# Computed optimization of a nanobody against a Micrococcaceae primase/NTPase C-terminal domain protein

## The starting design and how it sits

The target was a DNA primase/nucleoside triphosphatase C-terminal domain-containing protein from Micrococcaceae; the sequence used may be one domain of it. The binder was a nanobody of 124 residues. Both chains are numbered sequentially from their first residue, so the nanobody positions do not follow an antibody numbering scheme.

Target sequence: MGVSKIDRFLSEATAPDQDGDASLRKDQLYGLYTSWCMLNQCIPAAAGEFWSEMKTRRIRSTDSRLRMTGAAAADYILATRPALV

Starting binder sequence: QVQLQESGGGLVQTGGSLRLSCKASGRNFKLMVVAWSRQAPGKQREFVASIDGLTSKTYYSGSVKGRFTVSRDNAKETVYLQMNDLKPEDSAVYYCAAGGSGYGDSGPDGGFYWGRGTQVTVSS

Structure prediction before any mutation:
């Protein structure tokens, strides 16, 4: 493959959040990544490895400047709902 | 602060139609991803359809594709789910959910919101 899975994730599940109104927090970006991996039938990298790859792309865990989009965003929102009884 | 309110559920015969509404009032409605899911008794909740905030792209589960249409009206801050050609297996409680992550707003998970659900019952 000519494109890394991390680059596919970023292109398919995120978009720039230029206004800063909807930037994903650290745990949210990793959660979105795991949802994307499940939808694409791949095993997610551990959080440490994931954040190492984000650092090389200048994506900061304290301010990602990314918003979520696509099918992975829908899956992530639904997966985080407290389901209880 | 974002609030979700579903409406439009009810009883309908097989082959009939319903339109559900999810009113998602809040400052950044246009940026939110809004998703519909459903849960029938004894079954796990399943994804139905979603619409992106910025792109307005839509996504559907295979079981509803071609029969259901999700849309949004930004002036009314409302997302709709048009359900056509309804079948008994579509009977469920339908929930809307919205992700405005990054807001740090109210809500237990800091920007994710869930409706209380509306019942859809399709009779044979």
């Amino acid at each position: 493959m000519g494109v890394s899975k991390i680059d596919r994730f970023l292109s398919e599940a995120t978009a720039p959040d230029q206004d800063g109104d909807a930037s994903l927090r650290k745990d949210q970006l990793y959660g979105l990544y795991t949802s994307w991996c499940m939808l694409n039938q791949c095993i997610p990298a551990a959080a440490g490895e994931f954040w190492s790859e984000m650092k090389t792309r200048r994506i900061r865990s304290t301010d990602s400047r990314l918003r979520m989009t696509g099918a992975a965003a829908a899956d992530y929102i639904l997966a985080t709902r407290p389901a209880l009884v | 602060q974002v609030q979700l309110q579903e409406s439009g559920g009810g009883l309908v015969q097989t082959g009939g139609s319903l339109r559900l509404s999810c009113k998602a009032s809040g400052r950044n409605f246009k940026l939110m991803v809004v998703a519909w899911s459903r849960q029938a008794p004894g079954k796990q909740r399943e994804f139905v359809a979603s619409i992106d905030g910025l792109t307005s792209k839509t996504y559907y589960s295979g079981s509803v594709k071609g029969r259901f249409t999700v849309s949004r009206d930004n002036a009314k801050e409302t997302v709709y789910l048009q359900m056509n050609d309804l079948k008994p297996e579509d009977s469920a409680v339908y929930y809307c959910a919205a992700g405005g992550s990054g807001y740090g707003d109210s809500g237990p998970d800091g920007g994710f919101y869930w409706g209380r659900g509306t019942q859809v019952t399709v009779s044979s």

Every structure and every binding outcome reported here was computed, and however plausible, none has been measured.

In the modelled complex, the starting binder covered a mostly helical face of the target, running from A71 to T80, together with the neighbouring strand residues R67 and M68 and several loops. F112 in CDR3 made the broadest hydrophobic contact, against target residues M68, Y76, I77 and T80. V33 and A35 in CDR1 lay against A73, I77 and A74, while framework residues S37, F47 and W114 extended the contact over A74, L78 and the T80 to P82 end.

CDR2 handled the more polar edge. D52 hydrogen-bonded to target T69 and to the backbone of G70, L54 rested on R67, and Y59 on G70. Framework R45 hydrogen-bonded to the backbone of L78 but lay close to R81, a residue of the same charge. Each design below was compared with the incumbent, the best design up to that point.

## L31I/G100A/S101R

Variant L31I/G100A/S101R, scored against the target, showed a predicted gain in affinity, and it became the incumbent. Position 31 is in CDR1; 100 and 101 are in CDR3. L31 had only grazed target D21, and I31 made no steady contact. Position 100 touched nothing steadily before or after. S101 had brushed several target residues lightly, whereas R101 lay against D21 and formed a salt bridge with it. Elsewhere, binder M32 now contacted A22, and R45 exchanged its hydrogen bond at L78 for a salt bridge with D75. Opposite charges at R101 and D21 may have helped, but the three mutations were made together and none can be credited alone.

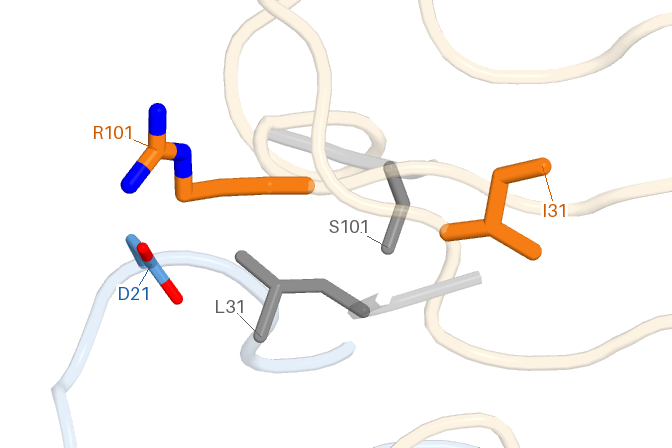
Close-up of S101R and L31I, with the old binder laid onto the new pose: old side chains in gray, new ones in orange and target residue D21 in blue. Here and below, any dashes link polar atoms that lie close in one sampled model; some don't hold up in repeat predictions, and the text doesn't count them.

## F112D

F112D left the binder much weaker by prediction, and the incumbent stood. F112, in CDR3, had spread its aromatic ring over target residues M68, Y76, I77 and T80. With aspartate there, the model did not settle on a trustworthy placement, so no replacement contacts can be read. A likely reason is that a small, charged side chain is a poor substitute for a large hydrophobic one on this largely nonpolar patch.

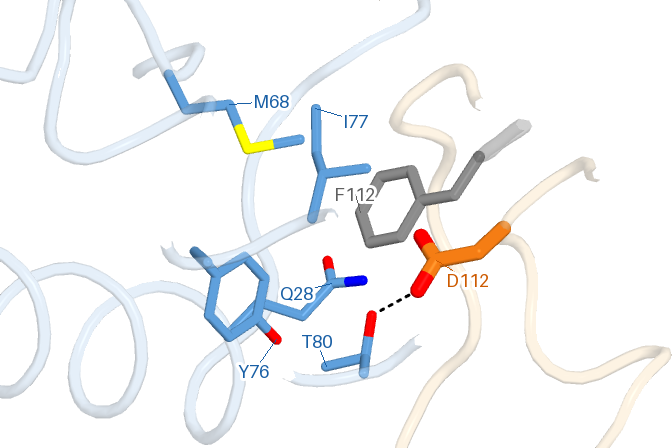
Close-up of F112D with target residues Q28, M68, Y76, I77 and T80.

## D52L

The D52L variant was predicted to engage the target far less strongly than the incumbent did, and it was not carried forward. In the incumbent, D52 of CDR2 made a salt bridge with target R67 and a hydrogen bond to T69. The leucine variant gave no reliable pose, so its contacts are unknown. Leucine has neither charge nor hydrogen-bonding groups in its side chain, so it could replace neither interaction, which probably accounts for the loss.

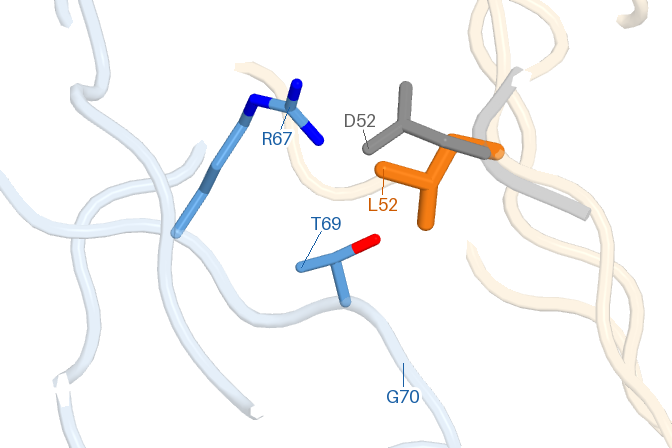
Close-up of D52L, with the variant laid onto the earlier design's pose, and target residues R67, T69 and G70.

## M32Y

M32Y was computed to be roughly binding-neutral, and the incumbent was retained. M32, in CDR1, had lain against target A22. Y32 kept that contact and added one with M68. In exchange, CDR3 gave up several interactions: a backbone-to-backbone hydrogen bond between G102 and D21, and both the hydrogen bond and the packing of Y103 at A22. The new aromatic contact may simply have been offset by these losses.

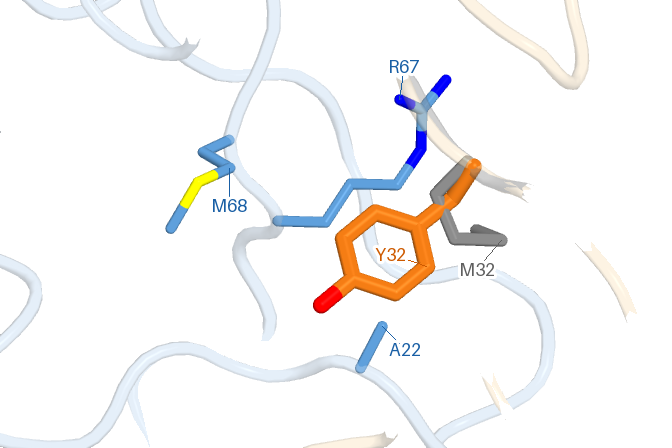
Close-up of M32Y with target residues A22, R67 and M68.

## G99E

Variant G99E, scored against the target, showed a predicted gain in affinity and replaced the incumbent. G99, in CDR3, had only skimmed target I77. E99 lay against M68 instead. Not every change was favorable: R45 lost its salt bridge with D75 and again sat near the like-charged R81, and both R45 and A97 lost packing on L78. The gain plausibly came from the longer side chain, which covered M68 where glycine had nothing to offer.

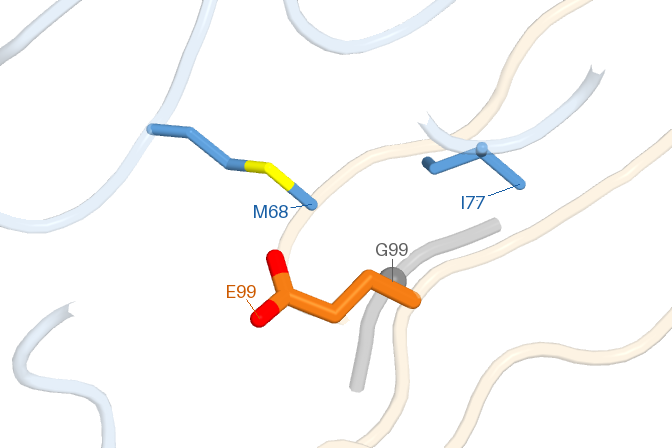
Close-up of G99E with target residues M68 and I77.

## D52G

D52G left the binder far weaker by prediction, so the incumbent was unchanged. The aspartate in CDR2 still held its salt bridge with target R67 and its hydrogen bond to T69. Glycine removed the side chain altogether, and no dependable pose was obtained. The absence of any group able to pair with R67 or T69 is the probable cause.

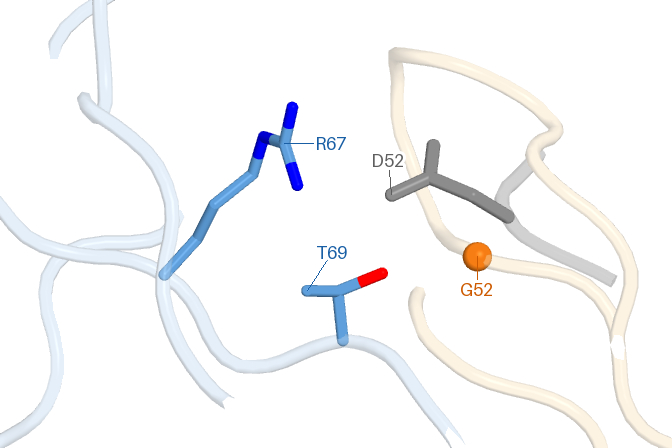
Close-up of D52G with target residues R67 and T69.

## S50E

The S50E variant was predicted to engage the target less strongly than the incumbent did, and it was dropped. S50, in CDR2, had hydrogen-bonded to the backbone of target G70. E50 kept that bond, added another to the backbone of A71, and packed on G70 and A74; F47 meanwhile lost its contact with A71. The contact list alone would not have foretold a loss. One possibility is that a larger, charged side chain was poorly accommodated among the target's alanines.

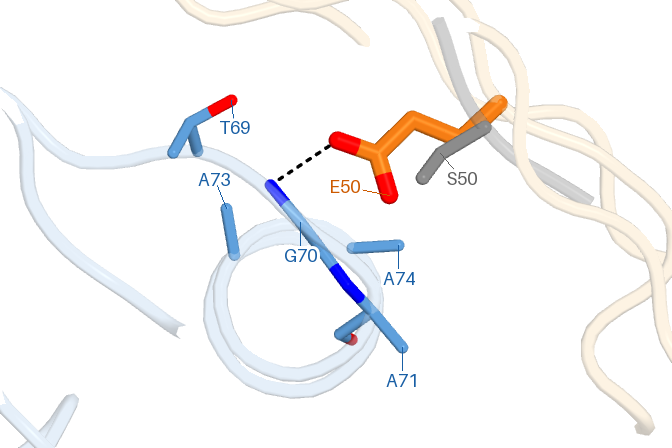
Close-up of S50E with target residues T69, G70, A71, A73 and A74.

## D52Q

D52Q was, by prediction, a large loss for binding, and the incumbent stayed in place. Glutamine is polar and can still hydrogen-bond, but it lacks the negative charge that D52 presented to target R67. The model reached no trustworthy pose, so whether the bond to T69 survived could not be judged. Loss of the charge pairing is the simplest explanation.

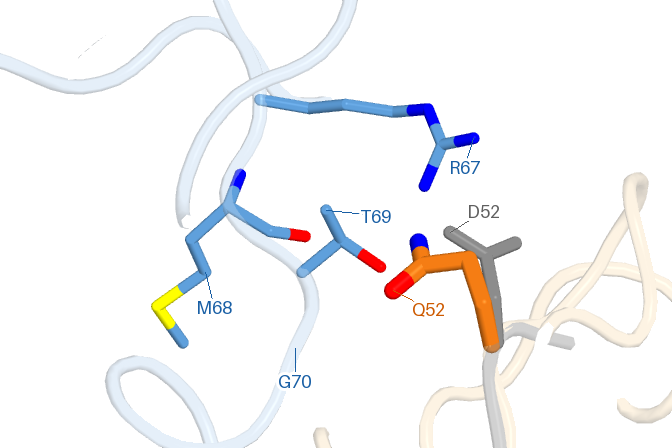
Close-up of D52Q, with the variant laid onto the earlier design's pose, and target residues R67, M68, T69 and G70.

## E99S

Variant E99S, scored against the target, showed a predicted loss in affinity and was not adopted. In CDR3, E99 had covered target M68; the shorter S99 contacted I77 instead. R45 and A97 regained packing on L78, and R45 no longer crowded R81, yet S50 lost its hydrogen bond to the backbone of G70. Serine probably could not reach far enough to replace the glutamate's contact with M68.

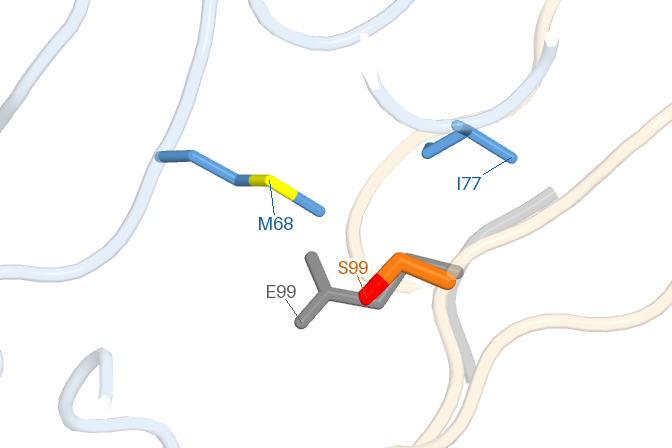
Close-up of E99S with target residues M68 and I77.

## L54W/Y103W/F112L

L54W/Y103W/F112L left the binder much weaker by prediction, and the incumbent was kept. In CDR2, W54 still lay against target R67, as L54 had. In CDR3, Y103 had only grazed D21, and W103 made no steady contact. The clearest change was at position 112, where leucine touched only Y76, although phenylalanine had reached M68, Y76, I77 and T80. Contacts from F47 to A71 and from S50 to the backbone of G70 also disappeared. The smaller side chain at 112 may have contributed, but the combination does not isolate it.

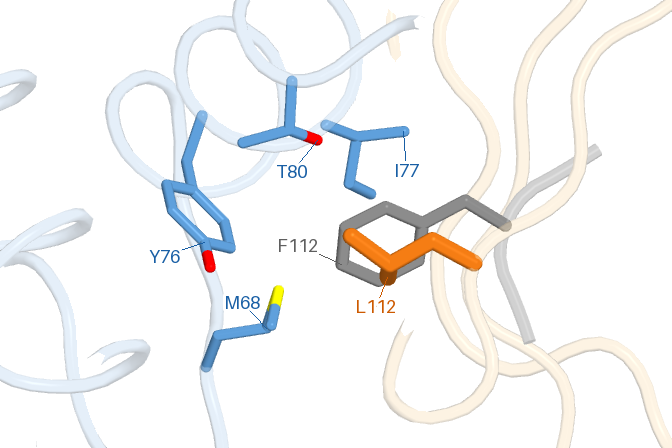
Close-up of F112L with target residues M68, Y76, I77 and T80.

## Y59I/Y103N/F112G

The Y59I/Y103N/F112G variant was predicted to engage the target far less strongly than the incumbent did, and it was set aside. I59, in CDR2, kept the contact with target G70 and gained A71. N103, in CDR3, lost the slight touch of Y103 on D21. G112 only grazed I77 and T80, leaving most of the phenylalanine's surface contact unfilled. E99 shifted onto I77, while R101 lost its packing on D21. Removing the aromatic side chain at 112 is a plausible contributor, though the three mutations cannot be separated here.

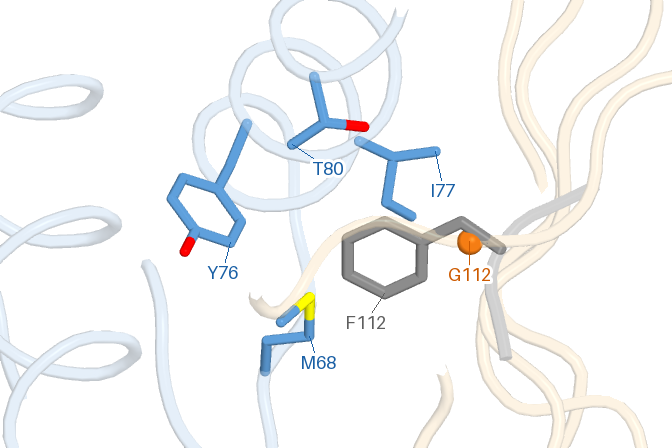
Close-up of F112G with target residues M68, Y76, I77 and T80.

## D52A

D52A was, by prediction, a large loss for binding, and the incumbent did not change. Alanine kept only a small nonpolar stub where D52 had paired with target R67 and hydrogen-bonded to T69. Again the pose was too uncertain to read. The loss is most simply attributed to the missing acidic group.

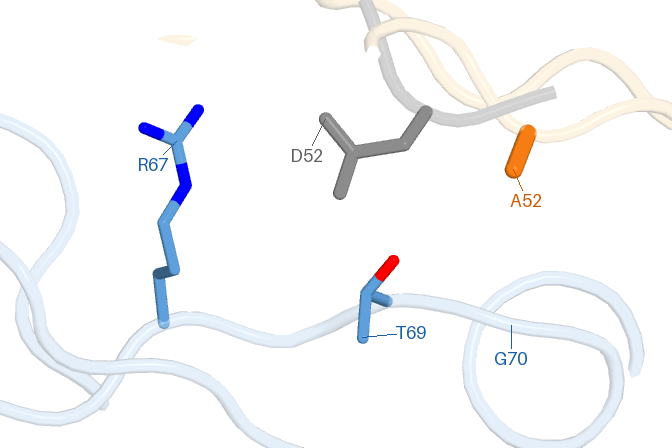
Close-up of D52A with target residues R67, T69 and G70.

## R101A

Variant R101A, scored against the target, showed essentially no predicted change in affinity, so the incumbent was retained. In this background R101, in CDR3, packed on target D21 and hydrogen-bonded to its backbone. A101 kept the packing but not the bond. R45 gained a hydrogen bond to the backbone of L78, while S50 lost its own to G70. The retained contact with D21 may have been enough, which suggests that the arginine's charge was not essential.

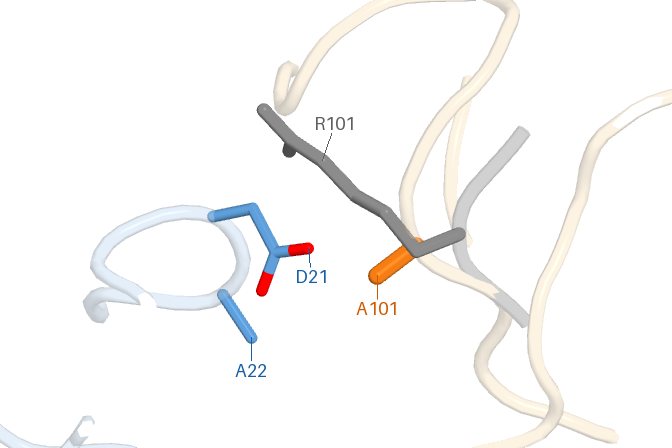
Close-up of R101A with target residues D21 and A22.

## M32Y with E99 in place

M32Y, now introduced alongside E99, left a stronger binder by prediction and became the incumbent. M32 had contacted only target A22. Y32 kept that contact, packed on R67, and hydrogen-bonded to D21, and R45 gained a hydrogen bond to the backbone of L78. Unlike the earlier test beside G99, this one cost no listed contacts. Tyrosine's combination of an aromatic ring and a polar hydroxyl probably suited this mixed patch of alanine and charged residues.

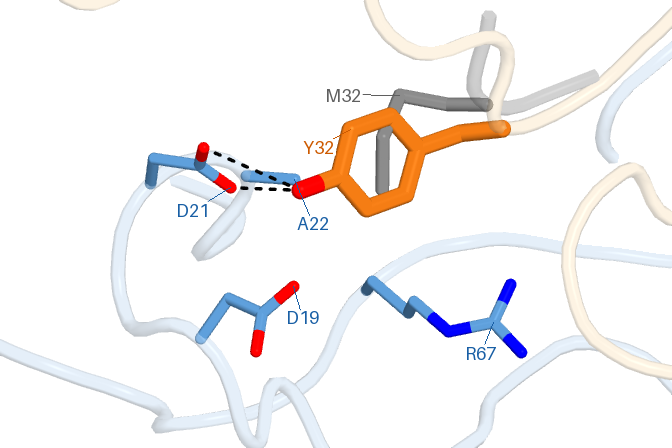
Close-up of M32Y with target residues D19, D21, A22 and R67.

## L54G/S56G/R101T

The L54G/S56G/R101T variant was predicted to engage the target far less strongly than the incumbent did, and it was rejected. In CDR2, L54 had rested on target R67, which G54 only grazed; position 56 had no steady contact before or after. In CDR3, T101 merely skimmed D21 and A22, without the packing and backbone hydrogen bond of R101. S50 also lost its bond to G70. The weakened cover over R67 may have mattered, but this design cannot apportion the loss.

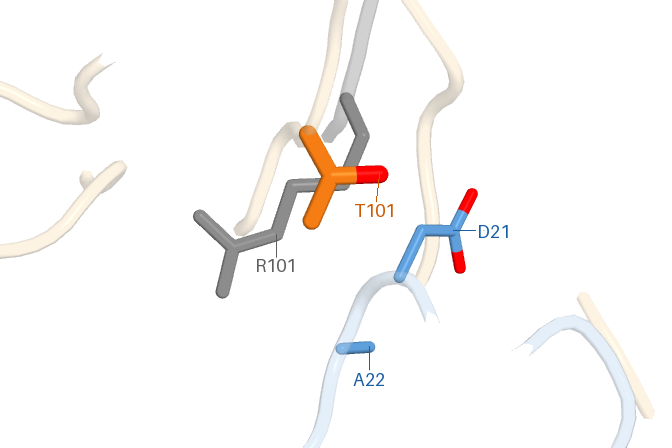
Close-up of R101T with target residues D21 and A22.

## D52Q with Y32 in place

D52Q, retested with Y32 present, was again a large predicted loss for binding, and the incumbent held. This time the pose could be read. Q52 kept the hydrogen bond to target T69 and packed against it, but the salt bridge with R67 was gone. The retained hydrogen bond was evidently not sufficient in the model, and the missing negative charge opposite R67 is the likely reason.

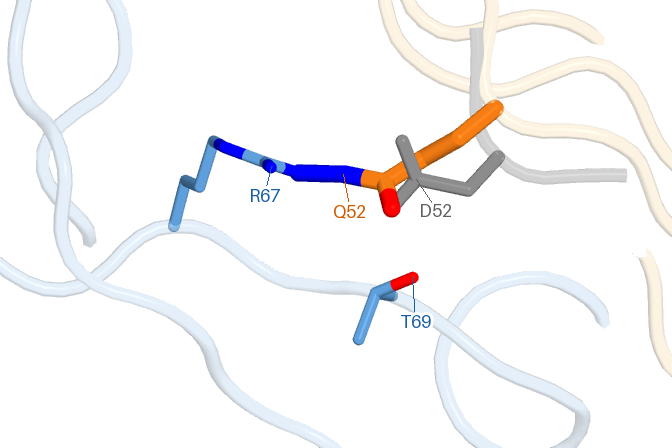
Close-up of D52Q with target residues R67 and T69.

## D52E/Y59R/P108F

Variant D52E/Y59R/P108F, scored against the target, showed a predicted loss in affinity and was not carried forward. In CDR2, E52 kept the negative charge and the hydrogen bond to target T69, and gained one to the backbone of G70, but made no salt bridge with R67. R59 held the same contacts with G70 and A71 as Y59, and F108, in CDR3, grazed R25 just as P108 had. In CDR1, K30 lost its salt bridge with D19, and Y32 its packing on R67. Fewer charge pairings may explain the result, but no single mutation can be blamed.

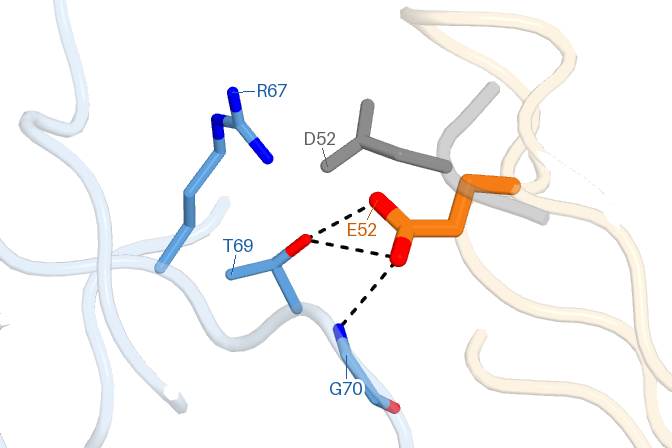
Close-up of D52E with target residues R67, T69 and G70.

## R101T

R101T left the binder about equally good by prediction, and the incumbent was kept. T101 retained both the packing on target D21 and the hydrogen bond to its backbone. Y103 added a hydrogen bond and packing at D21, and P108 packed there too. These extra contacts brought no predicted advantage, for reasons the contacts do not show. A small polar side chain apparently served as well as arginine.

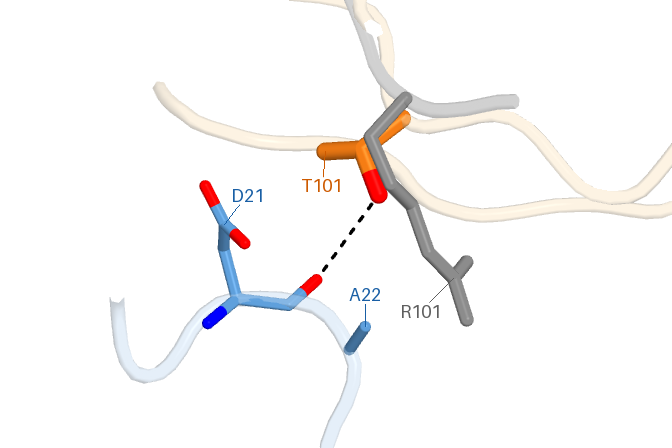
Close-up of R101T with target residues D21 and A22.

## L54G

The L54G variant was predicted to engage the target far less strongly than the incumbent did, and the incumbent remained. L54, in CDR2, had packed on target R67, and G54 barely reached it. F47 moved its contact from A71 to L78, and S50 lost its hydrogen bond to the backbone of G70. Glycine probably left R67 without the nonpolar cover that leucine had supplied.

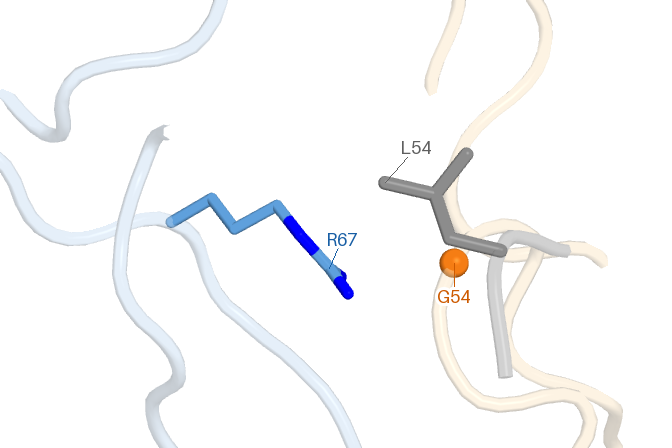
Close-up of L54G with target residue R67.

## The resulting design

The best design overall was the incumbent formed when M32Y was added beside E99. It carried L31I, M32Y, G99E, G100A and S101R, and was predicted to bind far better than the starting design.

Final binder sequence: QVQLQESGGGLVQTGGSLRLSCKASGRNFKIYVVAWSRQAPGKQREFVASIDGLTSKTYYSGSVKGRFTVSRDNAKETVYLQMNDLKPEDSAVYYCAAEARGYGDSGPDGGFYWGRGTQVTVSS

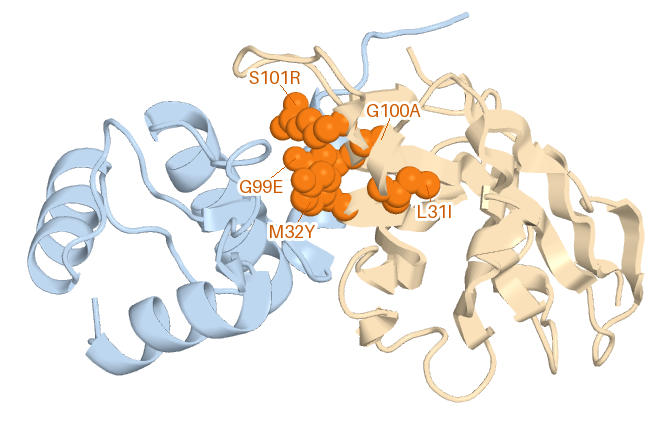
The whole final complex, with the target in pale blue, the binder in pale orange, and the side chains that differ from the start shown as orange spheres.

## What this target wants from a binder

The predictions favor an aspartate at position 52, facing target R67 and T69. Leucine, glycine, alanine and glutamine were each predicted to cost a great deal, and the glutamine pose that kept the T69 bond suggests that hydrogen bonding alone does not suffice. Glutamate was tried only in a combination that was predicted to lose affinity, so its own effect is unknown.

They also favor a large aromatic side chain at 112, over target M68, Y76, I77 and T80. Aspartate alone was predicted to be highly damaging; leucine and glycine appeared only in combinations that also fared far worse. At 54, a nonpolar side chain resting on R67 is favored over glycine. Tryptophan kept that contact, but its separate effect is unresolved.

At 99, a side chain long enough to cover M68 is favored: glutamate was predicted to beat both glycine and serine. At 32, tyrosine looks useful beside E99, where it reached D21, A22 and R67, but not beside G99, so its value depends on its surroundings. At 50, the small serine is favored over glutamate.

Position 101 appears tolerant. Arginine, alanine and threonine were predicted to be about equal in the backgrounds where they were compared singly, so D21 does not seem to demand a positive charge there. The individual contributions of I31 and A100 remain untested, as do those of the changes at 59, 103 and 108. On present evidence, the predictions favor keeping D52, L54 and F112, and avoiding uncharged residues at 52, glycine at 54 and acidic residues at 50 or 112.